Recognition of a DUF86 domain-containing protein by a helical minibinder

A tyrosine on a helix, with a methionine nearby and many charged side chains around it, is the landmark of this site on a DUF86 domain-containing protein from an unclassified Persephonella. All structures and binding effects described here were predicted by computation, and none was measured in a laboratory.

Target sequence: MNTQTIQKRFNQYVDEEERDLQILKEDIKALKQFYPFEPDTIEKFLTDKEYLRILDQITYRFMKFQDTLARLIRYYLLLKGENVENMAVIDMINLAEKLGISINENLWFEMRALRNSLSHEYSNDYGQIAEALNRLIGFVEIFEKIIKEVKK

Starting binder sequence: MSVLERLEKIYGLIDKGFPEYKGLKNDLQELIEDVKNEEADKRLTIAYLKFLKREMEELRDKGKGSEEDAKKVLKAIEEAIEELEEEEK

Here is the predicted structure of the unmutated complex.
């Protein structure tokens, strides 16, 4: 794969991340009056079509951002001249951290745990859902920082 | 029917019944490309389809487009979700 193709795919993933982050931020803003989220708040969200739609989009955009992030990091490392051919995702995360990107193994596993908490058809554990959403809001700043760093 | 064939069916139904709502197809087109490149995650695909279902239900409830076209799209989405959730187990 030549450098021009690597740059094109990198730019594509940056554009996708920026679009997904903007949508995620707008949906979070729509729910901000209920923050910090509590079990009763989640019950309200799950019983109102408008709030359920927003919650489904938040879940989707967070999951999509994380999925695209792995590809974004891979192409970032390729542009930096790194040999990523045999690297697992965690190895790429650790290498990106060494190169100055604000991501690490613990943050990656936390994103994965939040993704799993939110992907289970909104179980009756409203406390778990509320906790996951409250934690998800904290990742918005991290996502913004990562995007700025890979674009430098 | 494969995941790709199901997504393309949903795309075609939206394109035919809701052509002025081009935003509905942007994420779907991206997902179709990911599936073609064998880069699609099954859990993400299910999450997307649930999101798309909610968007289609809103359009139907607001009287946008024909009810029959909305029903066709929703049925195709629901069938795709059911099959993917069965494979996940």
């Amino acid at each position: 794969m030549n450098t021009q193709t690597i740059q094109k795919r990198f730019n594509q993933y940056v554009d996708e991340e920026e679009r997904d982050l903007q949508i995620l931020k707008e949906d979070i803003k729509a729910l901000k009056q209920f923050y910090p989220f509590e079990p009763d708040t989640i019950e309200k969200f799950l019983t109102d079509k408008e709030y359920l739609r927003i919650l489904d989009q938040i879940t989707y955009r967070f999951m999509k951002f994380q999925d695209t992030l792995a590809r974004l990091i891979r192409y970032y490392l390729l542009l930096k001249g790194e040999n990523v051919e045999n690297m697992a995702v965690i190895d790429m995360i650790n290498l990106a951290e060494k190169l100055g990107i604000s991501i690490n193994e613990n943050l990656w596993f936390e994103m994965r745990a939040l993704r799993n908490s939110l992907s289970h058809e909104y179980s009756n554990d409203y406390g778990q859902i509320a906790e996951a959403l409250n934690r998800l809001i904290g990742f918005v700043e991290i996502f913004e920082k990562i995007i700025k760093e890979v674009k430098k | 029917m494969s995941v790709l064939e199901r997504l393309e069916k949903i795309y075609g139904l939206i394109d035919k019944g809701f052509p002025e709502y081009k935003g509905l197809k942007n994420d779907l087109q991206e997902l179709i490309e990911d599936v073609k490149n064998e880069e699609a995650d099954k859990r993400l695909t299910i999450a997307y389809l649930k999101f798309l279902k909610r968007e289609m239900e809103e359009l139907r409830d607001k009287g946008k487009g024909s009810e029959e076209d909305a029903k066709k799209v929703l049925k195709a989405i629901e069938e795709a979700i059911e099959e993917l959730e069965e494979e996940e187990k």

The 89-residue binder met the target mainly through its second and third helices and the loop between them. Helix 3 placed L44, A47, Y48 and F51 against the target's tyrosine, Y60, while charged residues on either side formed salt bridges. Each mutant was made from the working design, the highest-ranked sequence at the time, and compared with it.

1. The Y48F mutant outperformed the starting design in silico by a wide margin and became the working design. Both rings at this helix 3 position lay against target Y60, and binder E39 now also rested on target R71. The replacement removed only a hydroxyl group. A hydroxyl is costly to bury without a hydrogen-bonding partner, which may explain the preference for phenylalanine.

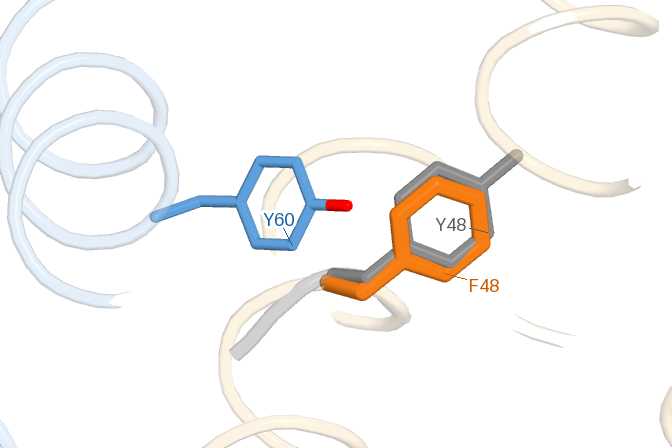
Y48F beside target Y60, with the old side chain in gray, the new one in orange and target residues in blue. The close-ups each come from a single predicted structure, whose polar contacts are dashed; some don't hold up in repeat predictions, and the text doesn't count them.

2. E39L with A47I ranked lower and was set aside. In the binder's loop, leucine kept contact with target R71 but could not keep the glutamate's salt bridge. On helix 3, isoleucine added target T59 and S119 to the alanine's partners, Y60 and M63, while binder L44 lost touch with target D67. The lost charge pair or crowding at position 47 could have been responsible.

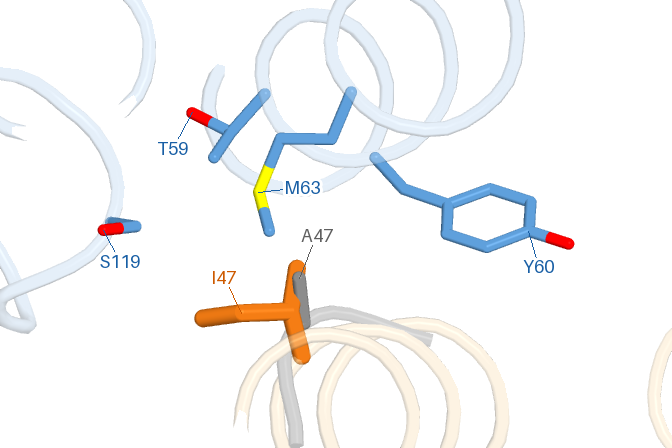
A47I with target T59, Y60, M63 and S119.

3. D27P was strongly disfavored by the calculation. The aspartate, on helix 2, had formed salt bridges with target R19 and R61, and the mutant could not be placed reliably on the target. Proline removes the charge and also the backbone NH that a helix uses for hydrogen bonding, so the damage may have been electrostatic, structural or both.

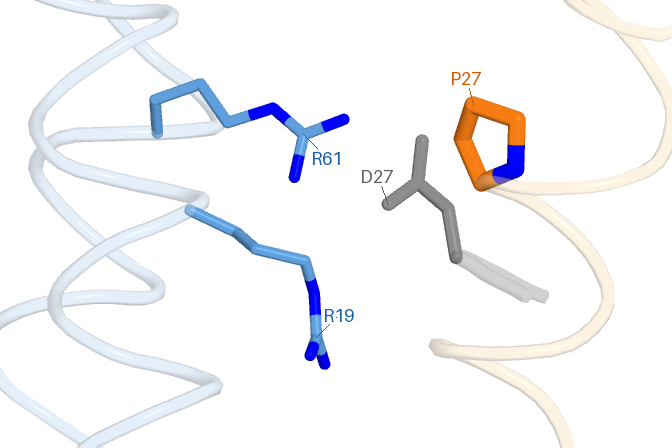
D27P with target R19 and R61.

4. For R43G with L44I, predicted affinity was lower. On helix 3, the arginine had only grazed target M63, N116 and S119, and glycine grazed M63 alone. Isoleucine touched the same target residues as leucine: Y60, M63, K64 and D67. With contacts so little changed, the cause may have lain in the helix, since glycine and the beta-branched isoleucine both support helices less well than the residues they replaced.

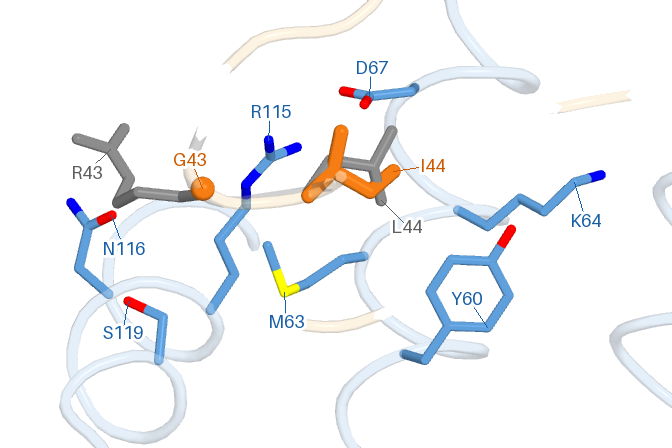
L44I and R43G with target Y60, M63, K64, D67, R115, N116 and S119.

5. K9Y with K42A ranked higher, and both replacements entered the working design. Neither position, on helices 1 and 3 respectively, held a lasting contact with the target before or after, and binder L44 lost its contact with target D67. The interface therefore did not explain the gain. An effect on the binder's own fold or net charge was possible.

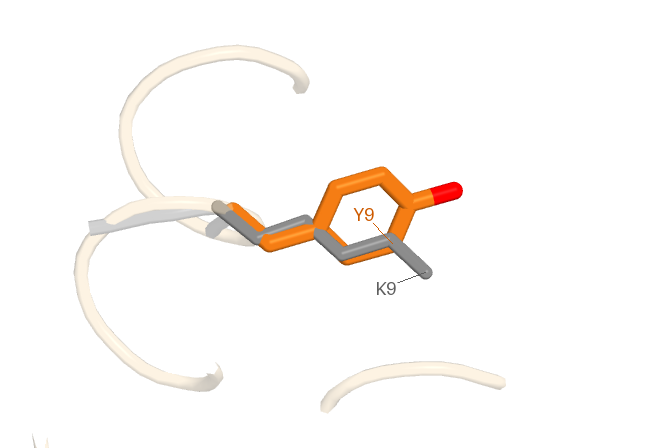
K9Y, with no target residue near enough to be drawn.

6. F48L underperformed markedly in silico. Leucine still lay against target Y60, but contacts on helix 2 shifted: binder E30 gained a salt bridge with target R19, stopped leaning on K64 and approached the like-charged D20. Hydrophobicity alone was evidently not enough at position 48. The larger, flat phenyl ring probably filled the space beside Y60 better.

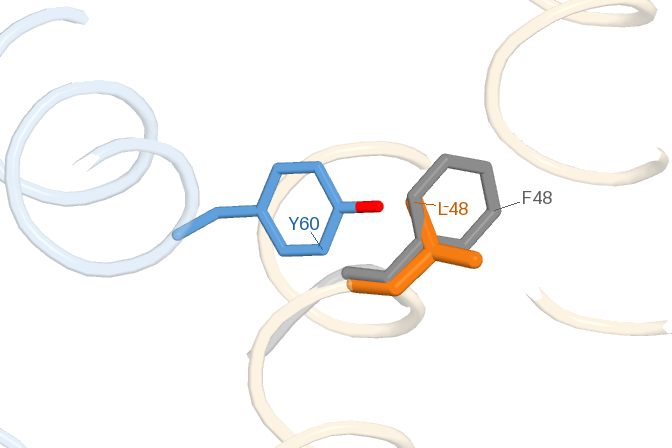
F48L beside target Y60.

7. N26R with L31I was favored by the calculation, and the pair was carried forward. Both lay on helix 2. The asparagine had made no persistent target contact, whereas arginine lay against target R19 despite their shared charge, as arginines can when their flat ends stack. Isoleucine brushed target Y60, which leucine had not steadily reached, and binder E33 gained a hydrogen bond to target Q12. The helix may have been seated better, although neither replacement could be credited alone.

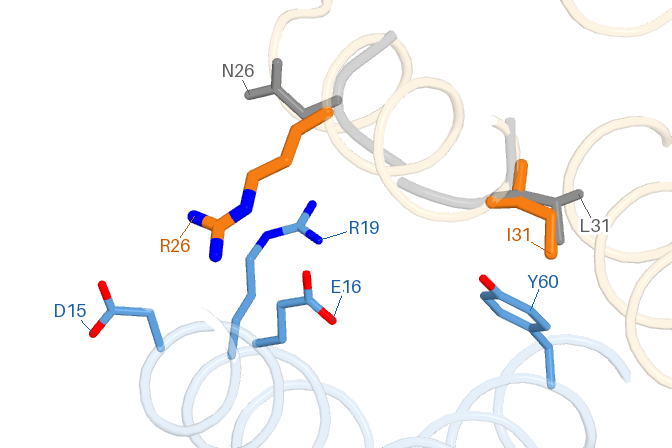
N26R and L31I with target D15, E16, R19 and Y60.

8. R26N with R54K gave much lower predicted affinity. The restored asparagine made only glancing contact with target R19. On helix 3, lysine kept the arginine's contacts with target L52, R53 and D56, including the salt bridge to D56. Arginine's broader head offers more hydrogen bonds than lysine's and might have mattered here, but the simultaneous reversal at position 26 left this uncertain.

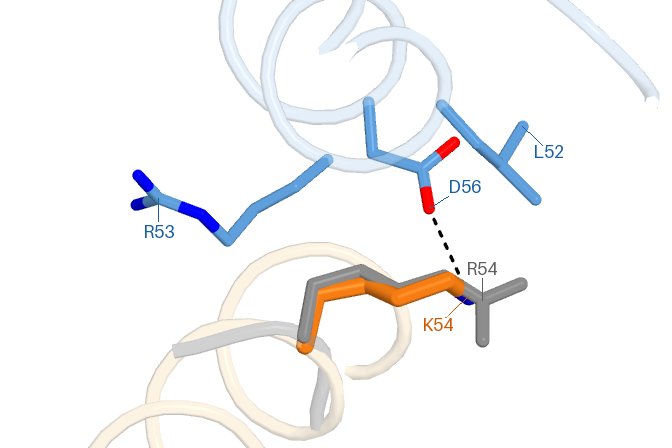
R54K with target L52, R53 and D56.

9. E30V with L44N ranked far lower. The glutamate had lain against target E16 and K64 and formed a salt bridge with K64, while the leucine had covered Y60, M63 and K64. The mutant yielded no trustworthy binding arrangement. Losing a charge pair and putting a polar amide on a largely nonpolar patch were both plausible causes.

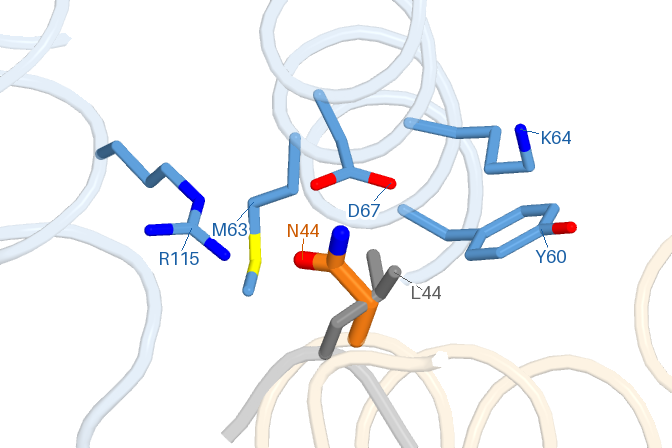
L44N with target Y60, M63, K64, D67 and R115.

10. The calculation heavily disfavored F48Y with E55L. Tyrosine remained against target Y60, while leucine, further along helix 3, gave up the salt bridge to target R53 and scarcely reached it. Binder G23 and D27 also lost their polar links to target R19, which paired with binder E30 instead. The result agreed with the earlier preference for F48, though the lost salt bridge may have contributed.

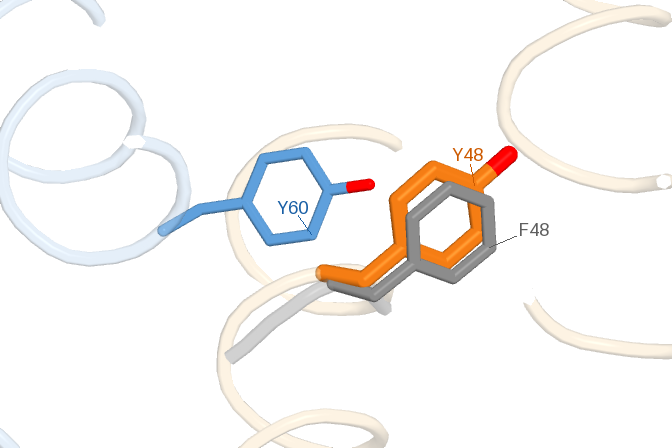
F48Y beside target Y60.

11. R43D with E85V underperformed in silico. The arginine had touched and hydrogen-bonded to target S119, and aspartate made the same kinds of contact with H120 instead. On helix 4, valine removed a negative charge near target E121 and made no lasting contact of its own. Any relief of repulsion did not produce a net gain, and the contacts offered no clear reason.

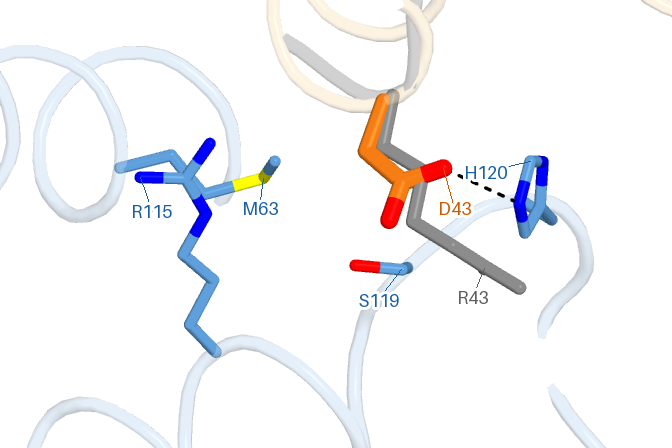
R43D with target M63, R115, S119 and H120.

12. Predicted affinity was far lower for D34Q with F48V. On helix 2, glutamine exchanged the aspartate's salt bridge with target R71 for a neutral hydrogen bond and side-chain contact, and binder E39 no longer rested on that arginine. Valine still touched target Y60 but, like leucine, lacked a ring. An underfilled position 48 was a likely contributor, alongside the lost charge.

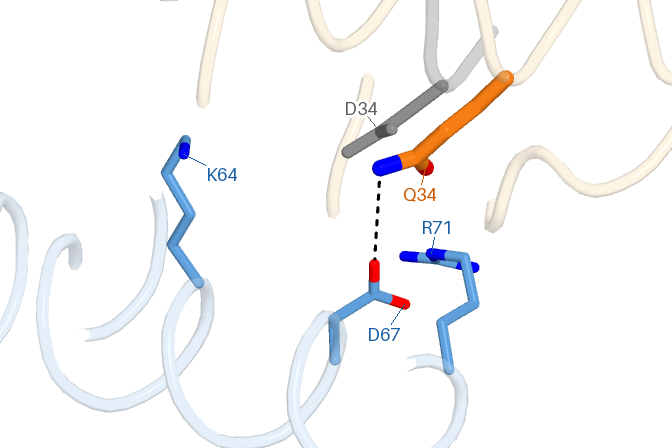
D34Q with target K64, D67 and R71.

13. E30G ranked lower than the working design. Glycine gave up the salt bridge to target K64 and the contact with E16, and binder E33 lost its hydrogen bond to target Q12. The glutamate had sat close to the acidic target residues E16 and D20, yet it was apparently worth that repulsion, through its pairing with K64, its support of helix 2 or both.

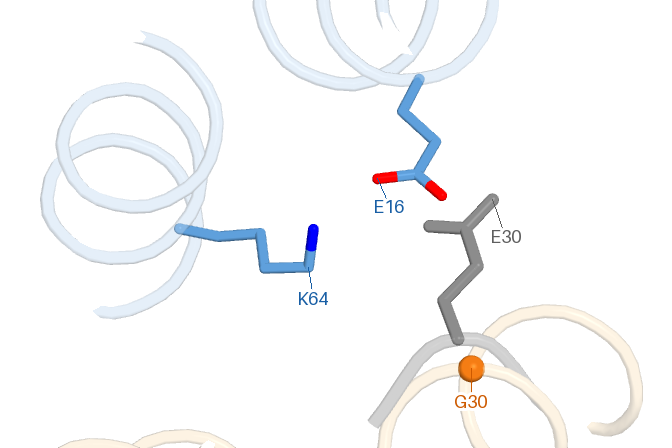
E30G with target E16 and K64.

14. I31V with R54Y was sharply disfavored by the calculation. The isoleucine had only skimmed target Y60, whereas the arginine had lain along L52, R53 and D56 and paired with D56. No dependable complex emerged for the mutant. The loss of that charge pair was the more obvious suspect, but valine might also have loosened the binder's own packing.

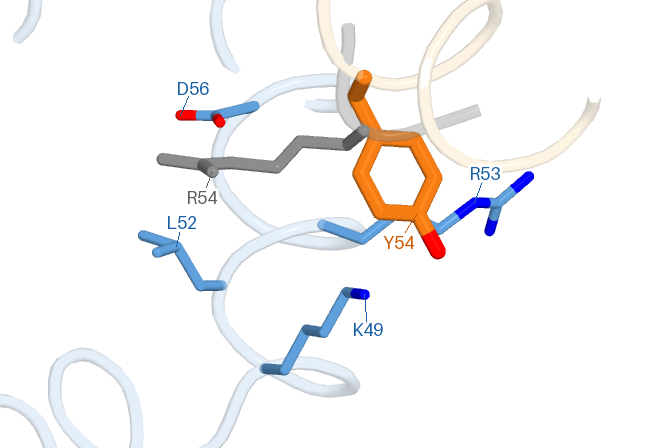
R54Y with target K49, L52, R53 and D56.

15. D34P with E39S had lower predicted affinity. Both original residues had formed salt bridges with target R71. Proline made only marginal contact with target D67 and R71, and serine had no steady partner. A new salt bridge between binder E58 and target R53 did not compensate. Leaving R71 without these acidic partners probably hurt, and proline may also have strained helix 2.

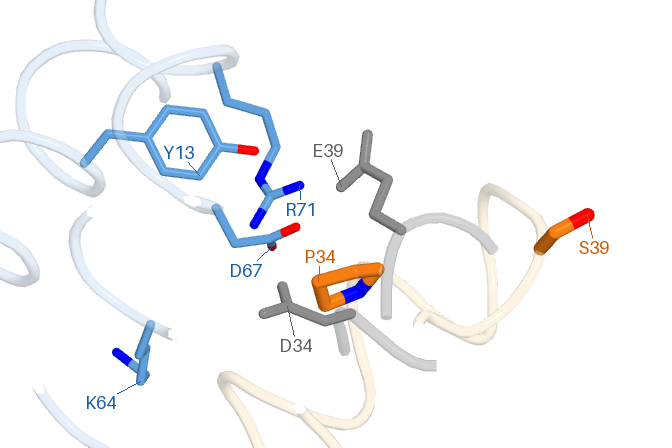
D34P and E39S with target Y13, K64, D67 and R71.

16. D34E with A70Y underperformed by a wide margin in silico. The longer glutamate kept the salt bridge to target R71 and added one to K64, but also came near the acidic E16 and D67. Position 70, on helix 4, had no regular target contact as either residue. Repulsion at the interface, or a bulky tyrosine disturbing the binder's fold, could have outweighed the added charge pair.

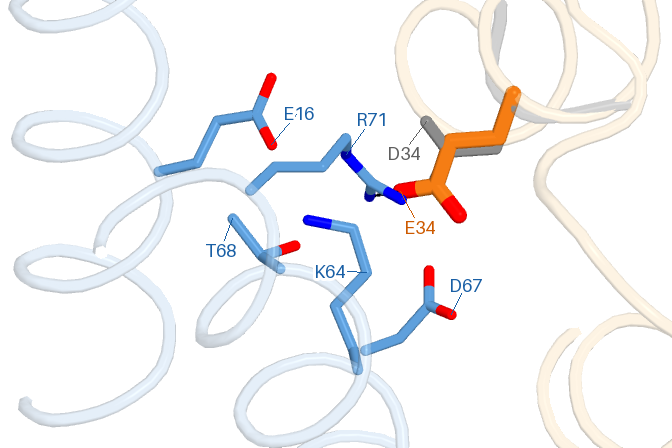
D34E with target E16, K64, D67, T68 and R71.

17. R54F ranked far lower, and its position on the target could not be predicted with confidence. Phenylalanine offered a nonpolar surface to target L52 and R53 but no charge for D56. This single replacement showed that position 54 mattered in its own right. Together with the lysine and tyrosine mutants, it suggested a need for both the charge and the shape of arginine.

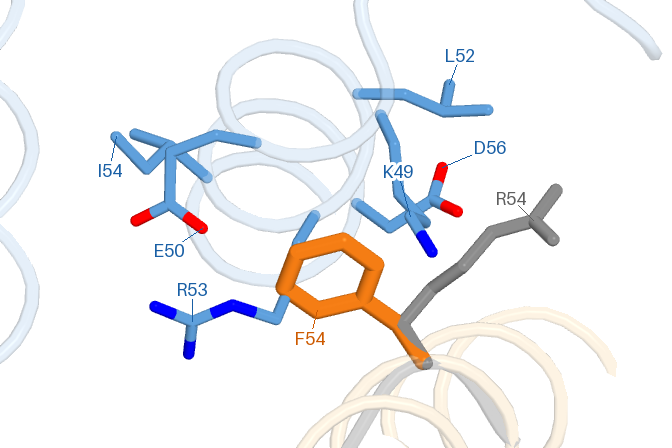
R54F laid onto the earlier design's pose, with target K49, E50, L52, R53, I54 and D56.

The best design overall was mutant 7, which carried K9Y, N26R, L31I, K42A and Y48F. It ranked far higher than the starting design, and its interface was predicted with confidence.

Final binder sequence: MSVLERLEYIYGLIDKGFPEYKGLKRDLQEIIEDVKNEEADARLTIAFLKFLKREMEELRDKGKGSEEDAKKVLKAIEEAIEELEEEEK

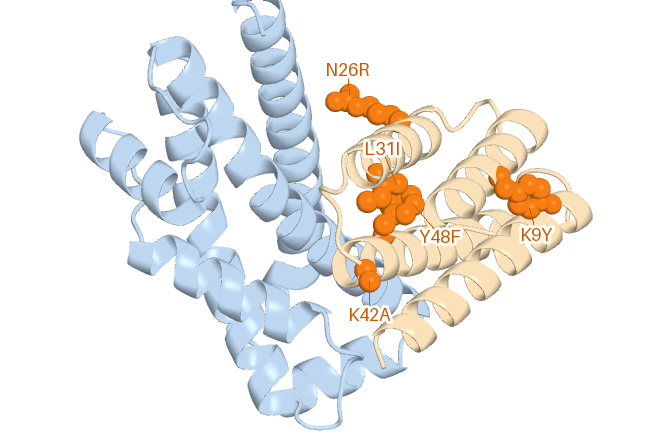
The final complex, with the target in pale blue, the binder in pale orange and side chains that differ from the start as orange spheres.

The predictions favored a nonpolar center around target Y60 and M63, built from binder L44, A47, F48 and F51. The clearest preference was for phenylalanine at position 48, where both an added hydroxyl and a change to leucine were costly. Leucine at 44 and the small alanine at 47 also appeared worth keeping, although they were replaced only in double mutants.

Around that center, the calculations favored matched charges: binder R54 against target D56, D27 against R19 and R61, E30 against K64, and D34 and E39 against R71. On less direct evidence, they also favored binder E55 against target R53, arginine at 43, and the pairs R26 with I31 and Y9 with A42. The changes to avoid, by these predictions, were an aromatic ring at position 54, proline or glycine in the contacting helices, and the removal of acids facing the target's basic residues. Added contacts did not by themselves raise predicted affinity.